Mutating a nanobody against a bacterial SCP2 domain-containing protein

The target was a bacterial SCP2 domain-containing protein, possibly a single domain of it. Its binding site combined a largely hydrophobic helical surface with a strand bearing charged side chains and the neighbouring loops.

Target sequence: MAENVMRLLDRIPAVYAANDSLMRRARRARLTFLLEADQVGRLVTLDCGRLAIRAVSGPMDGWDFALRAKSEAWMDHWKEMPSPDASDILGMARYGRMRIEGNFLPLMQHLQIVKDIVALPRCAA

Starting nanobody, 118 residues: QVQLVETGGGLVQAGGSLRLSCATSGFPFDVFTMGWYRQAPGKERELVASITSGGSTEYADSVKGRFTISRDNAKNTISLEMNSLKPDDTAVYYCNIAGSNPRSRRNWGQGTQVTVSS

The predicted pose of the binder on its target:
């Protein structure tokens, strides 16, 4: 389950690079965030419009904020028609399908960009 | 301008109970996992309890079974019910969003002192 989520997350950089509108909107963002499914994680870095993703390599890794969910919740979010409690990451937190932790300010400053990046695997089917 | 105001601390004998409260403002409280931290003299802040937006809780082993965290999303508050208090529970208690940097002074309240005498 988590390996399927990680394979889909690993497609984000390619889908992002093909999205000129999103790249333009993200050009001023500088942040690192954790995406975790069932205790397996990926770090996403966004810097001057460049997006990279890598596996968490050790306890010295840091991030600004974390989005943590079970694999099935991530897979629901990426359906063509997600369940109402999985369509929006803030809603997922309110419905108990996601934990949002860490520094709220960079998340809120770039919220729509983060939502759009996190939704990119929907396009990579 | 995150604001975190902790209240309810005090001096209590071992075996006693206290209830801490934390009023929050300045962030979307209902979507974040919240936590209670404590800091004893000469030590780093440590997370002792956390509660998700949906109400799921986790506790440090040292307080499990004795402490209960709860939240009220309508009032933007979290609480910590502390029972069977021990001298080792003596610390300043702070609330914050879970995953906040425990060494940073940014975005922390003043805390509330809990002192447990033998």
């Amino acid at each position: 389950m988590a390996e399927n989520v990680m394979r889909l997350l690993d497609r984000i950089p390619a889908v992002y690079a093909a999205n000129d509108s999103l790249m333009r909107r993200a050009r001023r963002a500088r942040l690192t965030f954790l995406l975790e499914a069932d205790q397996v994680g990926r770090l996403v870095t966004l810097d001057c419009g460049r997006l990279a993703i890598r596996a968490v390599s050790g306890p010295m890794d840091g991030w600004d904020f974390a989005l943590r969910a079970k694999s099935e919740a991530w897979m629901d979010h990426w359906k063509e028609m997600p369940s109402p409690d999985a369509s929006d990451i803030l809603g997922m937190a309110r419905y108990g399908r996601m934990r949002i932790e860490g520094n709220f300010l960079p998340l809120m400053q770039h919220l729509q960009i983060v939502k759009d990046i996190v939704a990119l695997p929907r396009c990579a089917a | 301008q995150v604001q975190l105001v902790e209240t309810g601390g005090g001096l209590v004998q071992a075996g006693g109970s206290l209830r801490l409260s934390c009023a929050t403002s300045g962030f979307p409280f209902d979507v974040f996992t919240m936590g209670w931290y404590r800091q004893a003299p000469g030590k780093e802040r440590e997370l002792v309890a956390s509660i998700t937006s949906g109400g799921s809780t986790e506790y440090a082993d040292s307080v499990k079974g004795r402490f209960t965290i709860s939240r009220d999303n309508a009032k933007n508050t979290i609480s910590l019910e502390m029972n069977s208090l021990k001298p080792d529970d003596t610390a300043v208690y702070y609330c914050n969003i879970a995953g906040s940097n425990p060494r940073s002074r940014r975005n922390w309240g003043q805390g509330t002192q809990v002192t447990v005498s033998s």

Numbering runs sequentially along each chain rather than following an antibody scheme. Every structure and outcome here came from computational prediction, and none was measured at the bench.

In the starting model, CDR1 supplied most of the interface. Binder Phe32 lay against target Ile100, Phe104 and Leu107, while binder Val2, Phe27 and Ile97 also gathered around target Phe104. Binder Pro28 met target Met108, and binder Asp30 formed a salt bridge with target Arg94. Main-chain hydrogen bonds joined binder Thr33 to target Ile100 and binder Ala98 to target Gly102. Each trial was built on and compared with the best design so far, called the reference.

1. T52D seemed to help predicted binding greatly. In CDR2, Thr52 had simply rested against target Arg99, whereas the aspartate kept that contact and added a salt bridge. Pairing the arginine's positive charge probably accounted for the gain, although binder Ile97 also picked up a contact with target Glu101. This design became the reference.

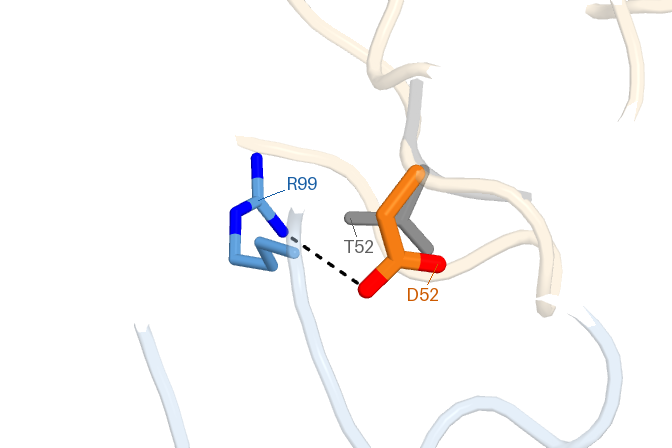
T52D beside target Arg99, with the old side chain in gray, the new one in orange and the target in blue. Each close-up shows one of several predicted models, with close polar atoms joined by dashes; the discussion ignores those that don't recur across predictions.

2. Engineered into the reference, the A98V mutation preserved predicted binding. Like alanine, valine at this CDR3 position lay against target Glu101 and hydrogen-bonded through its backbone to target Gly102, so the extra bulk apparently added little. Binder Ser53 reached target Ala93, while binder Ile97 left target Glu101. The mutation was not kept.

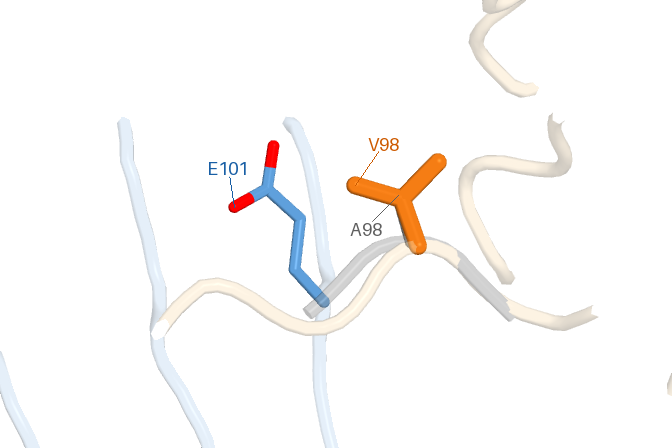
A98V beside target Glu101.

3. V31I/I97D, applied to this nanobody, yielded a far looser predicted binder. Val31 in CDR1 had contacted target Leu90 and Arg94, and Ile97 in CDR3 target Glu101 and Phe104, but the mutant could not be placed reliably. An aspartate between a glutamate and an aromatic ring was a plausible problem, though this trial alone could not separate the mutations.

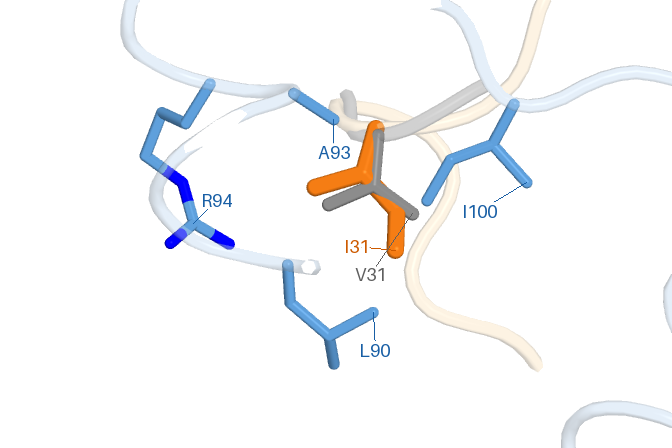
V31I with target Leu90, Ala93, Arg94 and Ile100.

4. V31I alone left predicted binding essentially unchanged. Isoleucine covered target Leu90 and Arg94 as valine had, suggesting room for a slightly larger aliphatic group. That pointed to I97D as the likely source of the previous loss. The reference retained Val31.

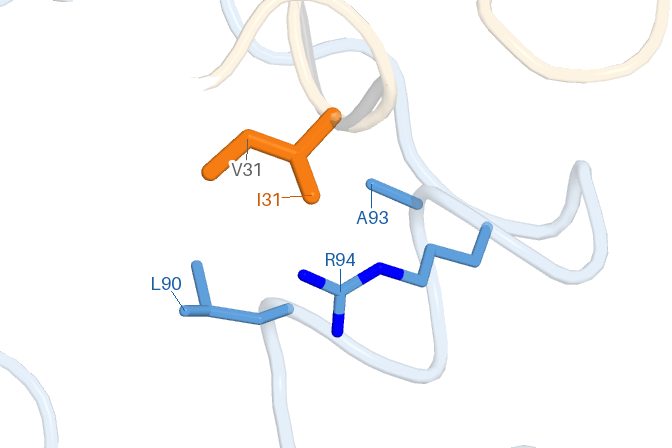
V31I with target Leu90, Ala93 and Arg94.

5. Under G26S, the modelled interface became much weaker. Gly26 in CDR1 had only grazed target Phe104, and the serine variant had no dependable binding geometry. So slight a contact could not explain the loss, which may instead have reflected a backbone conformation easier for glycine than for serine.

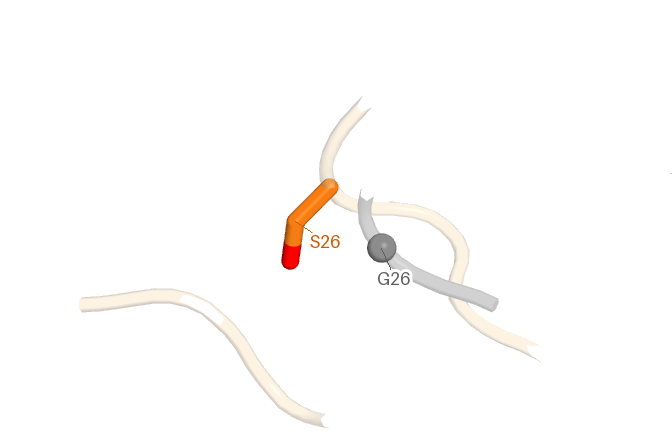
G26S, with no target residue near enough to be drawn.

6. G26F appeared to hurt predicted binding badly. The new ring did reach target Phe104, but the nanobody shifted, separating binder Phe27 from that residue and binder Ala98 from target Glu101. The added hydrophobic contact seemed to come at the expense of the existing arrangement.

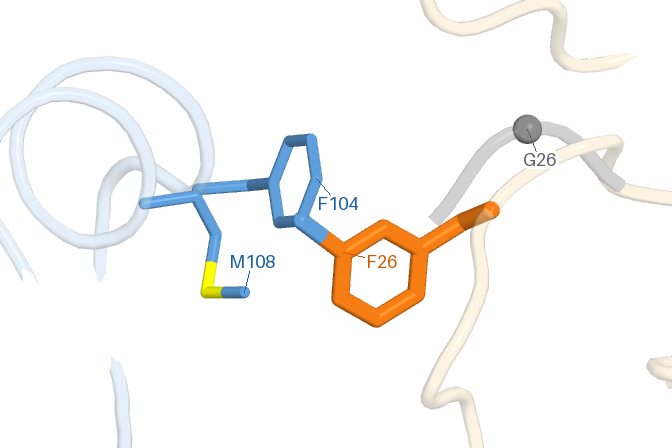
G26F with target Phe104 and Met108.

7. Introduced into the reference, the F32L mutation loosened predicted binding sharply. Leucine still met target Ile100 and Phe104 but fell short of target Leu107, suggesting that this hydrophobic patch needed the full aromatic ring. Binder Ala98 also lost target Glu101. New contacts from binder Pro28 to target Phe104 and from binder Ser53 to the backbone of target Ala93 did not compensate.

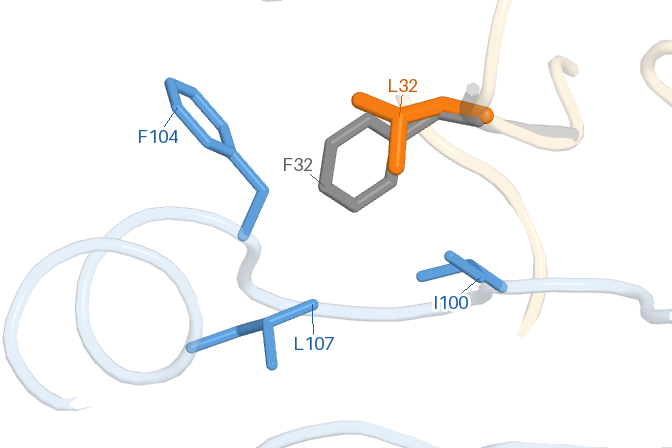
F32L with target Ile100, Phe104 and Leu107.

8. G54N/I97V yielded a much looser binder in the prediction. In CDR2, Gly54 had skimmed target Ala93 and Gly96, and asparagine settled against the latter. Binder Val97 kept target Phe104, but both it and binder Ala98 lost target Glu101. The nanobody moved, bringing its Ser53, Asn101 and Arg105 to target Ala93, Gly62 and Asn103, respectively. Either mutation could have contributed to the loss.

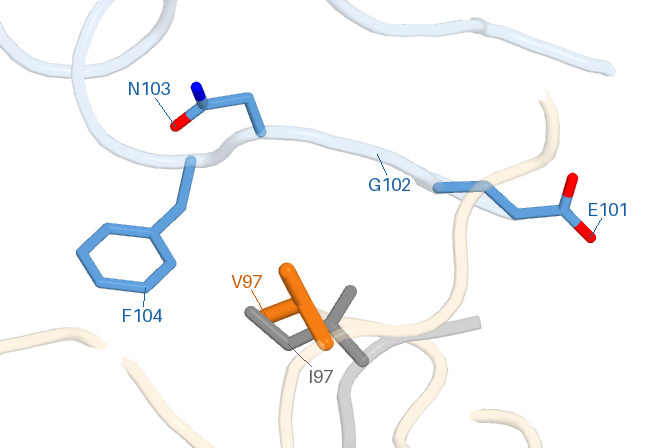
I97V with target Glu101, Gly102, Asn103 and Phe104.

9. I97V by itself greatly weakened predicted binding, so G54N was not needed for a large loss. The shorter side chain held on to target Phe104 and gave up target Glu101. That same contact had vanished harmlessly in trial 2, however, so the contacts did not explain the size of the effect.

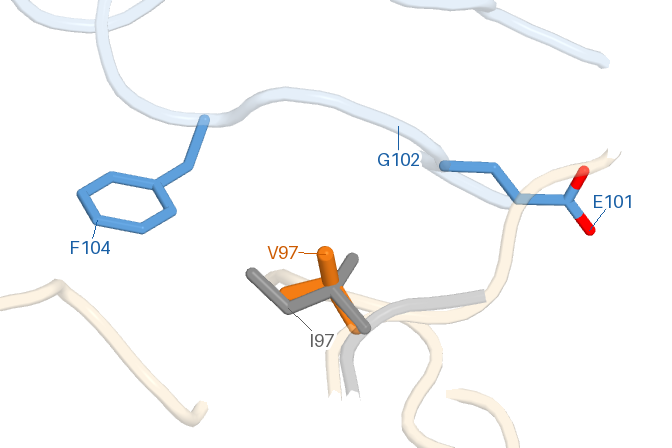
I97V with target Glu101, Gly102 and Phe104.

10. Under A98L/G99Q, the computed interface became far weaker. In CDR3, Leu98 retained alanine's contacts, and Gln99 brushed target Gly102 as lightly as glycine had. Binder Thr33 and Ile97 both lost their packing against target Glu101. The added bulk may have disturbed the fit along the strand, but neither mutation could be singled out.

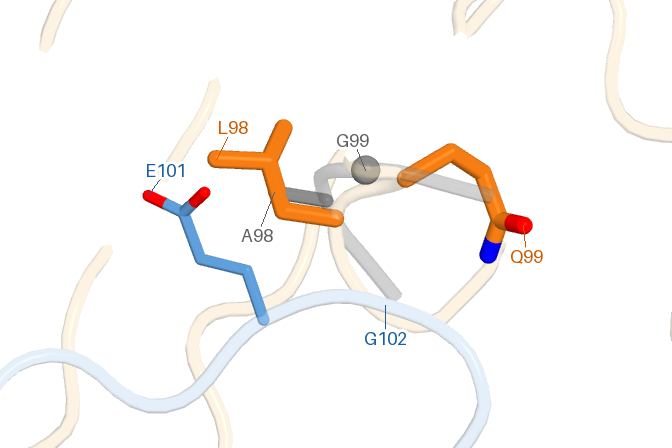
A98L/G99Q with target Glu101 and Gly102.

11. G99N seemed to help predicted binding. Asparagine sat against target Gly102, which glycine had scarcely reached. Further along CDR3, Ser100 gained a hydrogen bond to target Arg68 and Asn101 met target Gly62, suggesting that a compact polar residue helped seat the loop. Binder Pro28 also gained target Phe104, while binder Ile97 lost target Glu101. The reference now carried T52D/G99N.

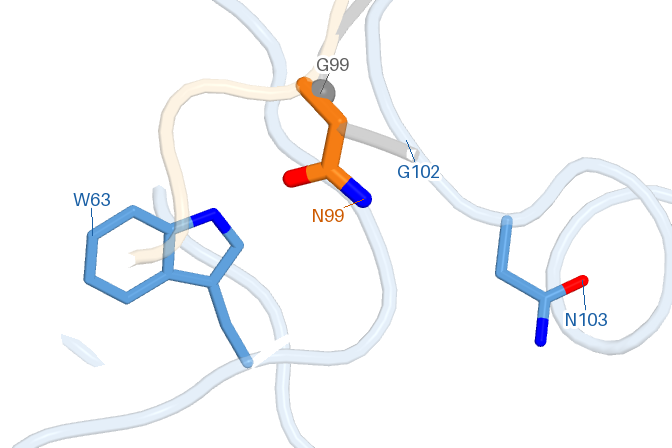
G99N with target Trp63, Gly102 and Asn103.

12. Built into the new reference, the A98N mutation loosened predicted binding. The main-chain bond to target Gly102 survived, and a hydrogen bond to target Glu101 replaced alanine's packing there. Since valine had been tolerated, polarity was a likelier cause than size: the new bond may not have repaid the cost of stripping water from the amide.

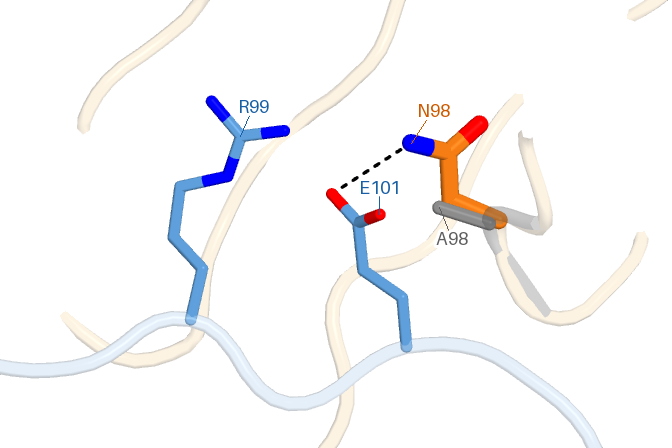
A98N with target Arg99 and Glu101.

13. F27N/F32L, applied to the reference, gave a far looser predicted binder. Binder Phe27 had rested on target Phe104, and binder Phe32 on target Ile100, Phe104, Leu107 and Met108. Without these rings, no trustworthy placement emerged. F32L had already been damaging alone, so the separate cost of F27N remained unknown.

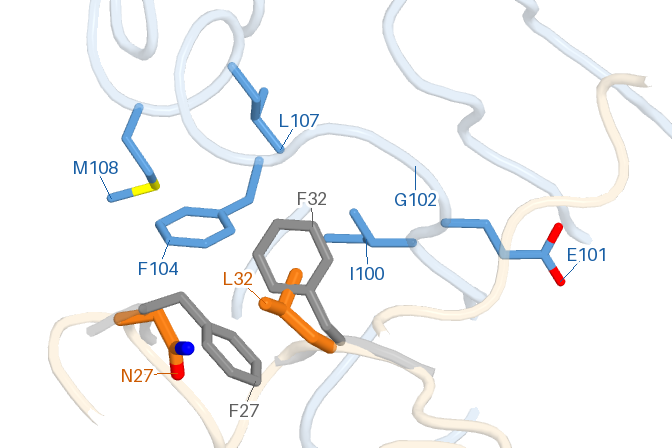
F27N/F32L with target Ile100, Phe104, Leu107 and Met108 among the surrounding residues.

14. N99F severely weakened predicted binding. Whereas asparagine had fitted against target Gly102, the ring made only glancing contact with target Glu101 and Gly102. Binder Ser100 engaged target Trp63, but binder Asn101 lost both target Gly62 and its hydrogen bond to the backbone of target Trp63. A bulky side chain apparently changed how CDR3 lay on the target.

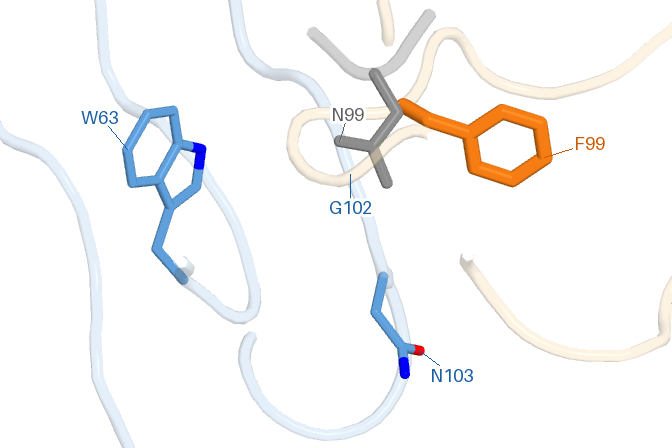
N99F with target Trp63, Gly102 and Asn103.

15. Under F32I, the modelled interface became much weaker. Isoleucine retained target Ile100 but lost target Phe104, Leu107 and Met108, and binder Ala98 slipped off target Glu101. New hydrogen bonds from binder Thr33, Ser50 and Ser53 did not make up the difference. As with leucine, hydrophobicity seemed insufficient without the reach and flat face of phenylalanine.

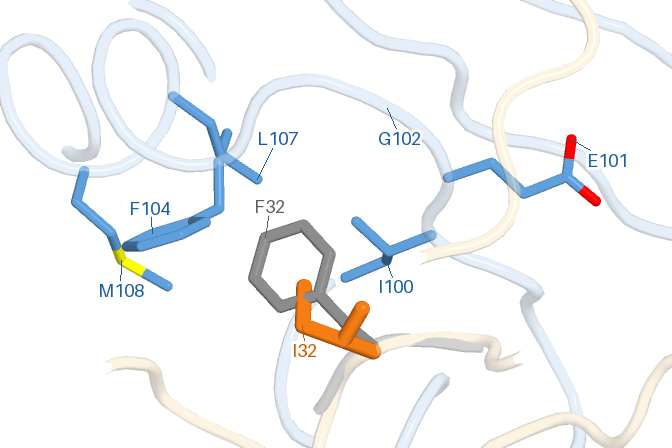
F32I with nearby target residues, including Ile100, Phe104, Leu107 and Met108.

16. G26N/N101S appeared to help predicted binding. In CDR3, Ser101 kept asparagine's packing against target Trp63 and the hydrogen bond to its backbone. It gave up target Gly62, while binder Pro102 gained target Asp61, perhaps because the smaller serine let the loop settle. Binder Asn26, like glycine, hardly met target Phe104. Asparagine adopts glycine-like backbone angles more readily than serine or phenylalanine, which might explain its tolerance here. Neither mutation was tested alone, and both entered the reference.

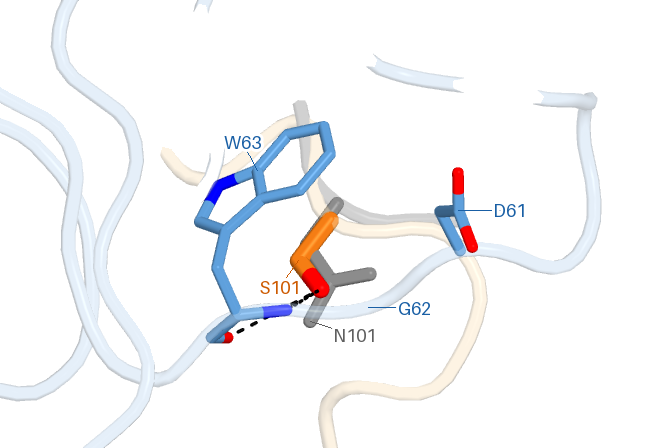
N101S with target Asp61, Gly62 and Trp63.

17. Engineered into that reference, V31P/P102K loosened predicted binding drastically. Binder Val31 had covered target Leu90 and Arg94, and binder Pro102 had nestled against target Pro59, Asp61 and Trp63. The mutant's position was too uncertain to interpret. Adding a proline could have distorted CDR1, and removing one could have cost CDR3 rigidity and packing, but these possibilities were not separated.

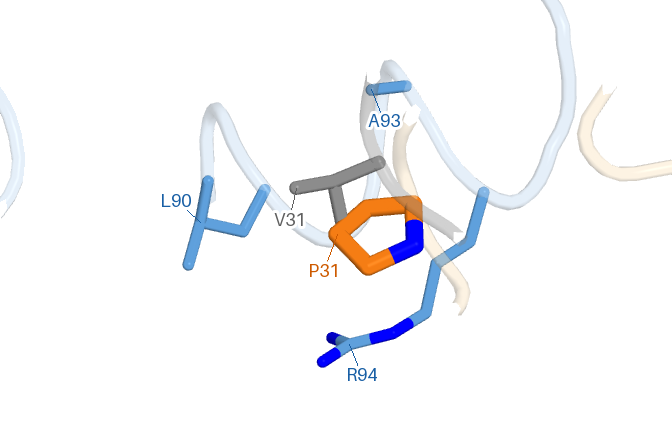
V31P with target Leu90, Ala93 and Arg94.

18. I97P/A98L yielded a much looser predicted binder. Binder Ile97 by now only grazed target Gly102 and Phe104, and proline kept just the light touch on the glycine. Binder Leu98 retained alanine's contacts with target Glu101 and Gly102. These small differences did not explain the loss. Proline may have strained the base of CDR3, though leucine, also present in trial 10, could have contributed.

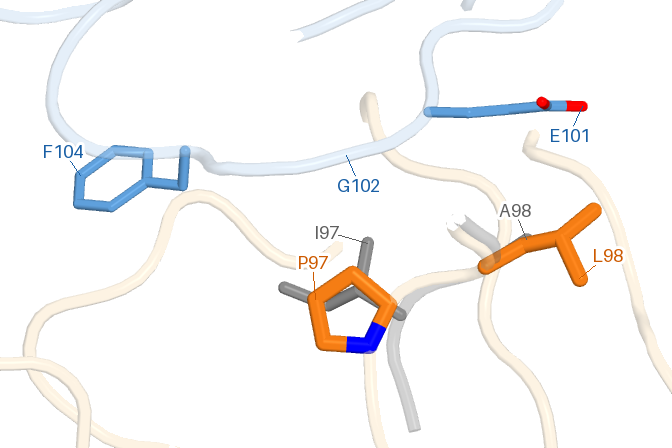
I97P/A98L with target Glu101, Gly102 and Phe104.

The best design was the reference from trial 16, carrying G26N/T52D/G99N/N101S. Its interface was modelled with confidence, and it was predicted to bind far better than the starting nanobody.

Final sequence: QVQLVETGGGLVQAGGSLRLSCATSNFPFDVFTMGWYRQAPGKERELVASIDSGGSTEYADSVKGRFTISRDNAKNTISLEMNSLKPDDTAVYYCNIANSSPRSRRNWGQGTQVTVSS

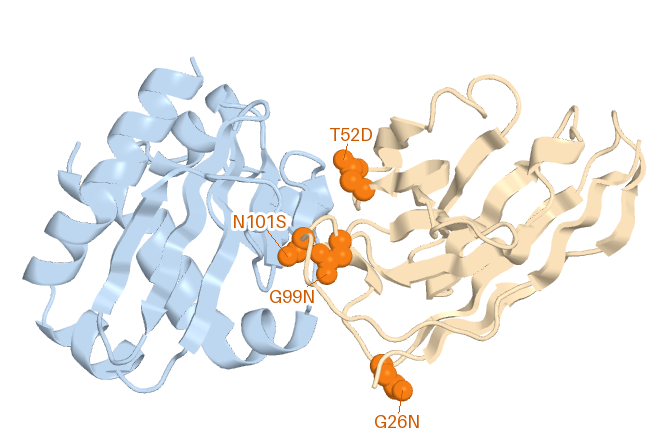
The final complex, with the target in pale blue, the binder in pale orange and the side chains that differ from the start as orange spheres.

Against this target, the predictions favoured an aromatic core with well-matched polar contacts around it. Binder position 32 needed phenylalanine to span target Ile100, Phe104 and Leu107, with binder Val2, Phe27 and Pro28 completing the cover of target Phe104. Valine or isoleucine served at binder position 31, beside the salt bridge from binder Asp30 to target Arg94. The clearest single gain came from aspartate at binder position 52, opposite target Arg99.

Along the target strand, where binder Thr33 and Ala98 supplied main-chain hydrogen bonds, the predictions preferred isoleucine at binder position 97, alanine or valine at 98 and asparagine at 99. Beyond these, binder Ser100 bonded to target Arg68, and binder Ser101 and Pro102 lay against the loop around target Trp63, although Ser101 was favoured only in company with Asn26. The binder changes to avoid were aliphatic replacements at 32, serine or phenylalanine at 26, valine and probably aspartate at 97, asparagine at 98 and a large ring at 99. New prolines at 31 or 97 were also suspect, though tried only in pairs. Extra hydrogen bonds did not rescue predicted binding once the aromatic core had been cut back.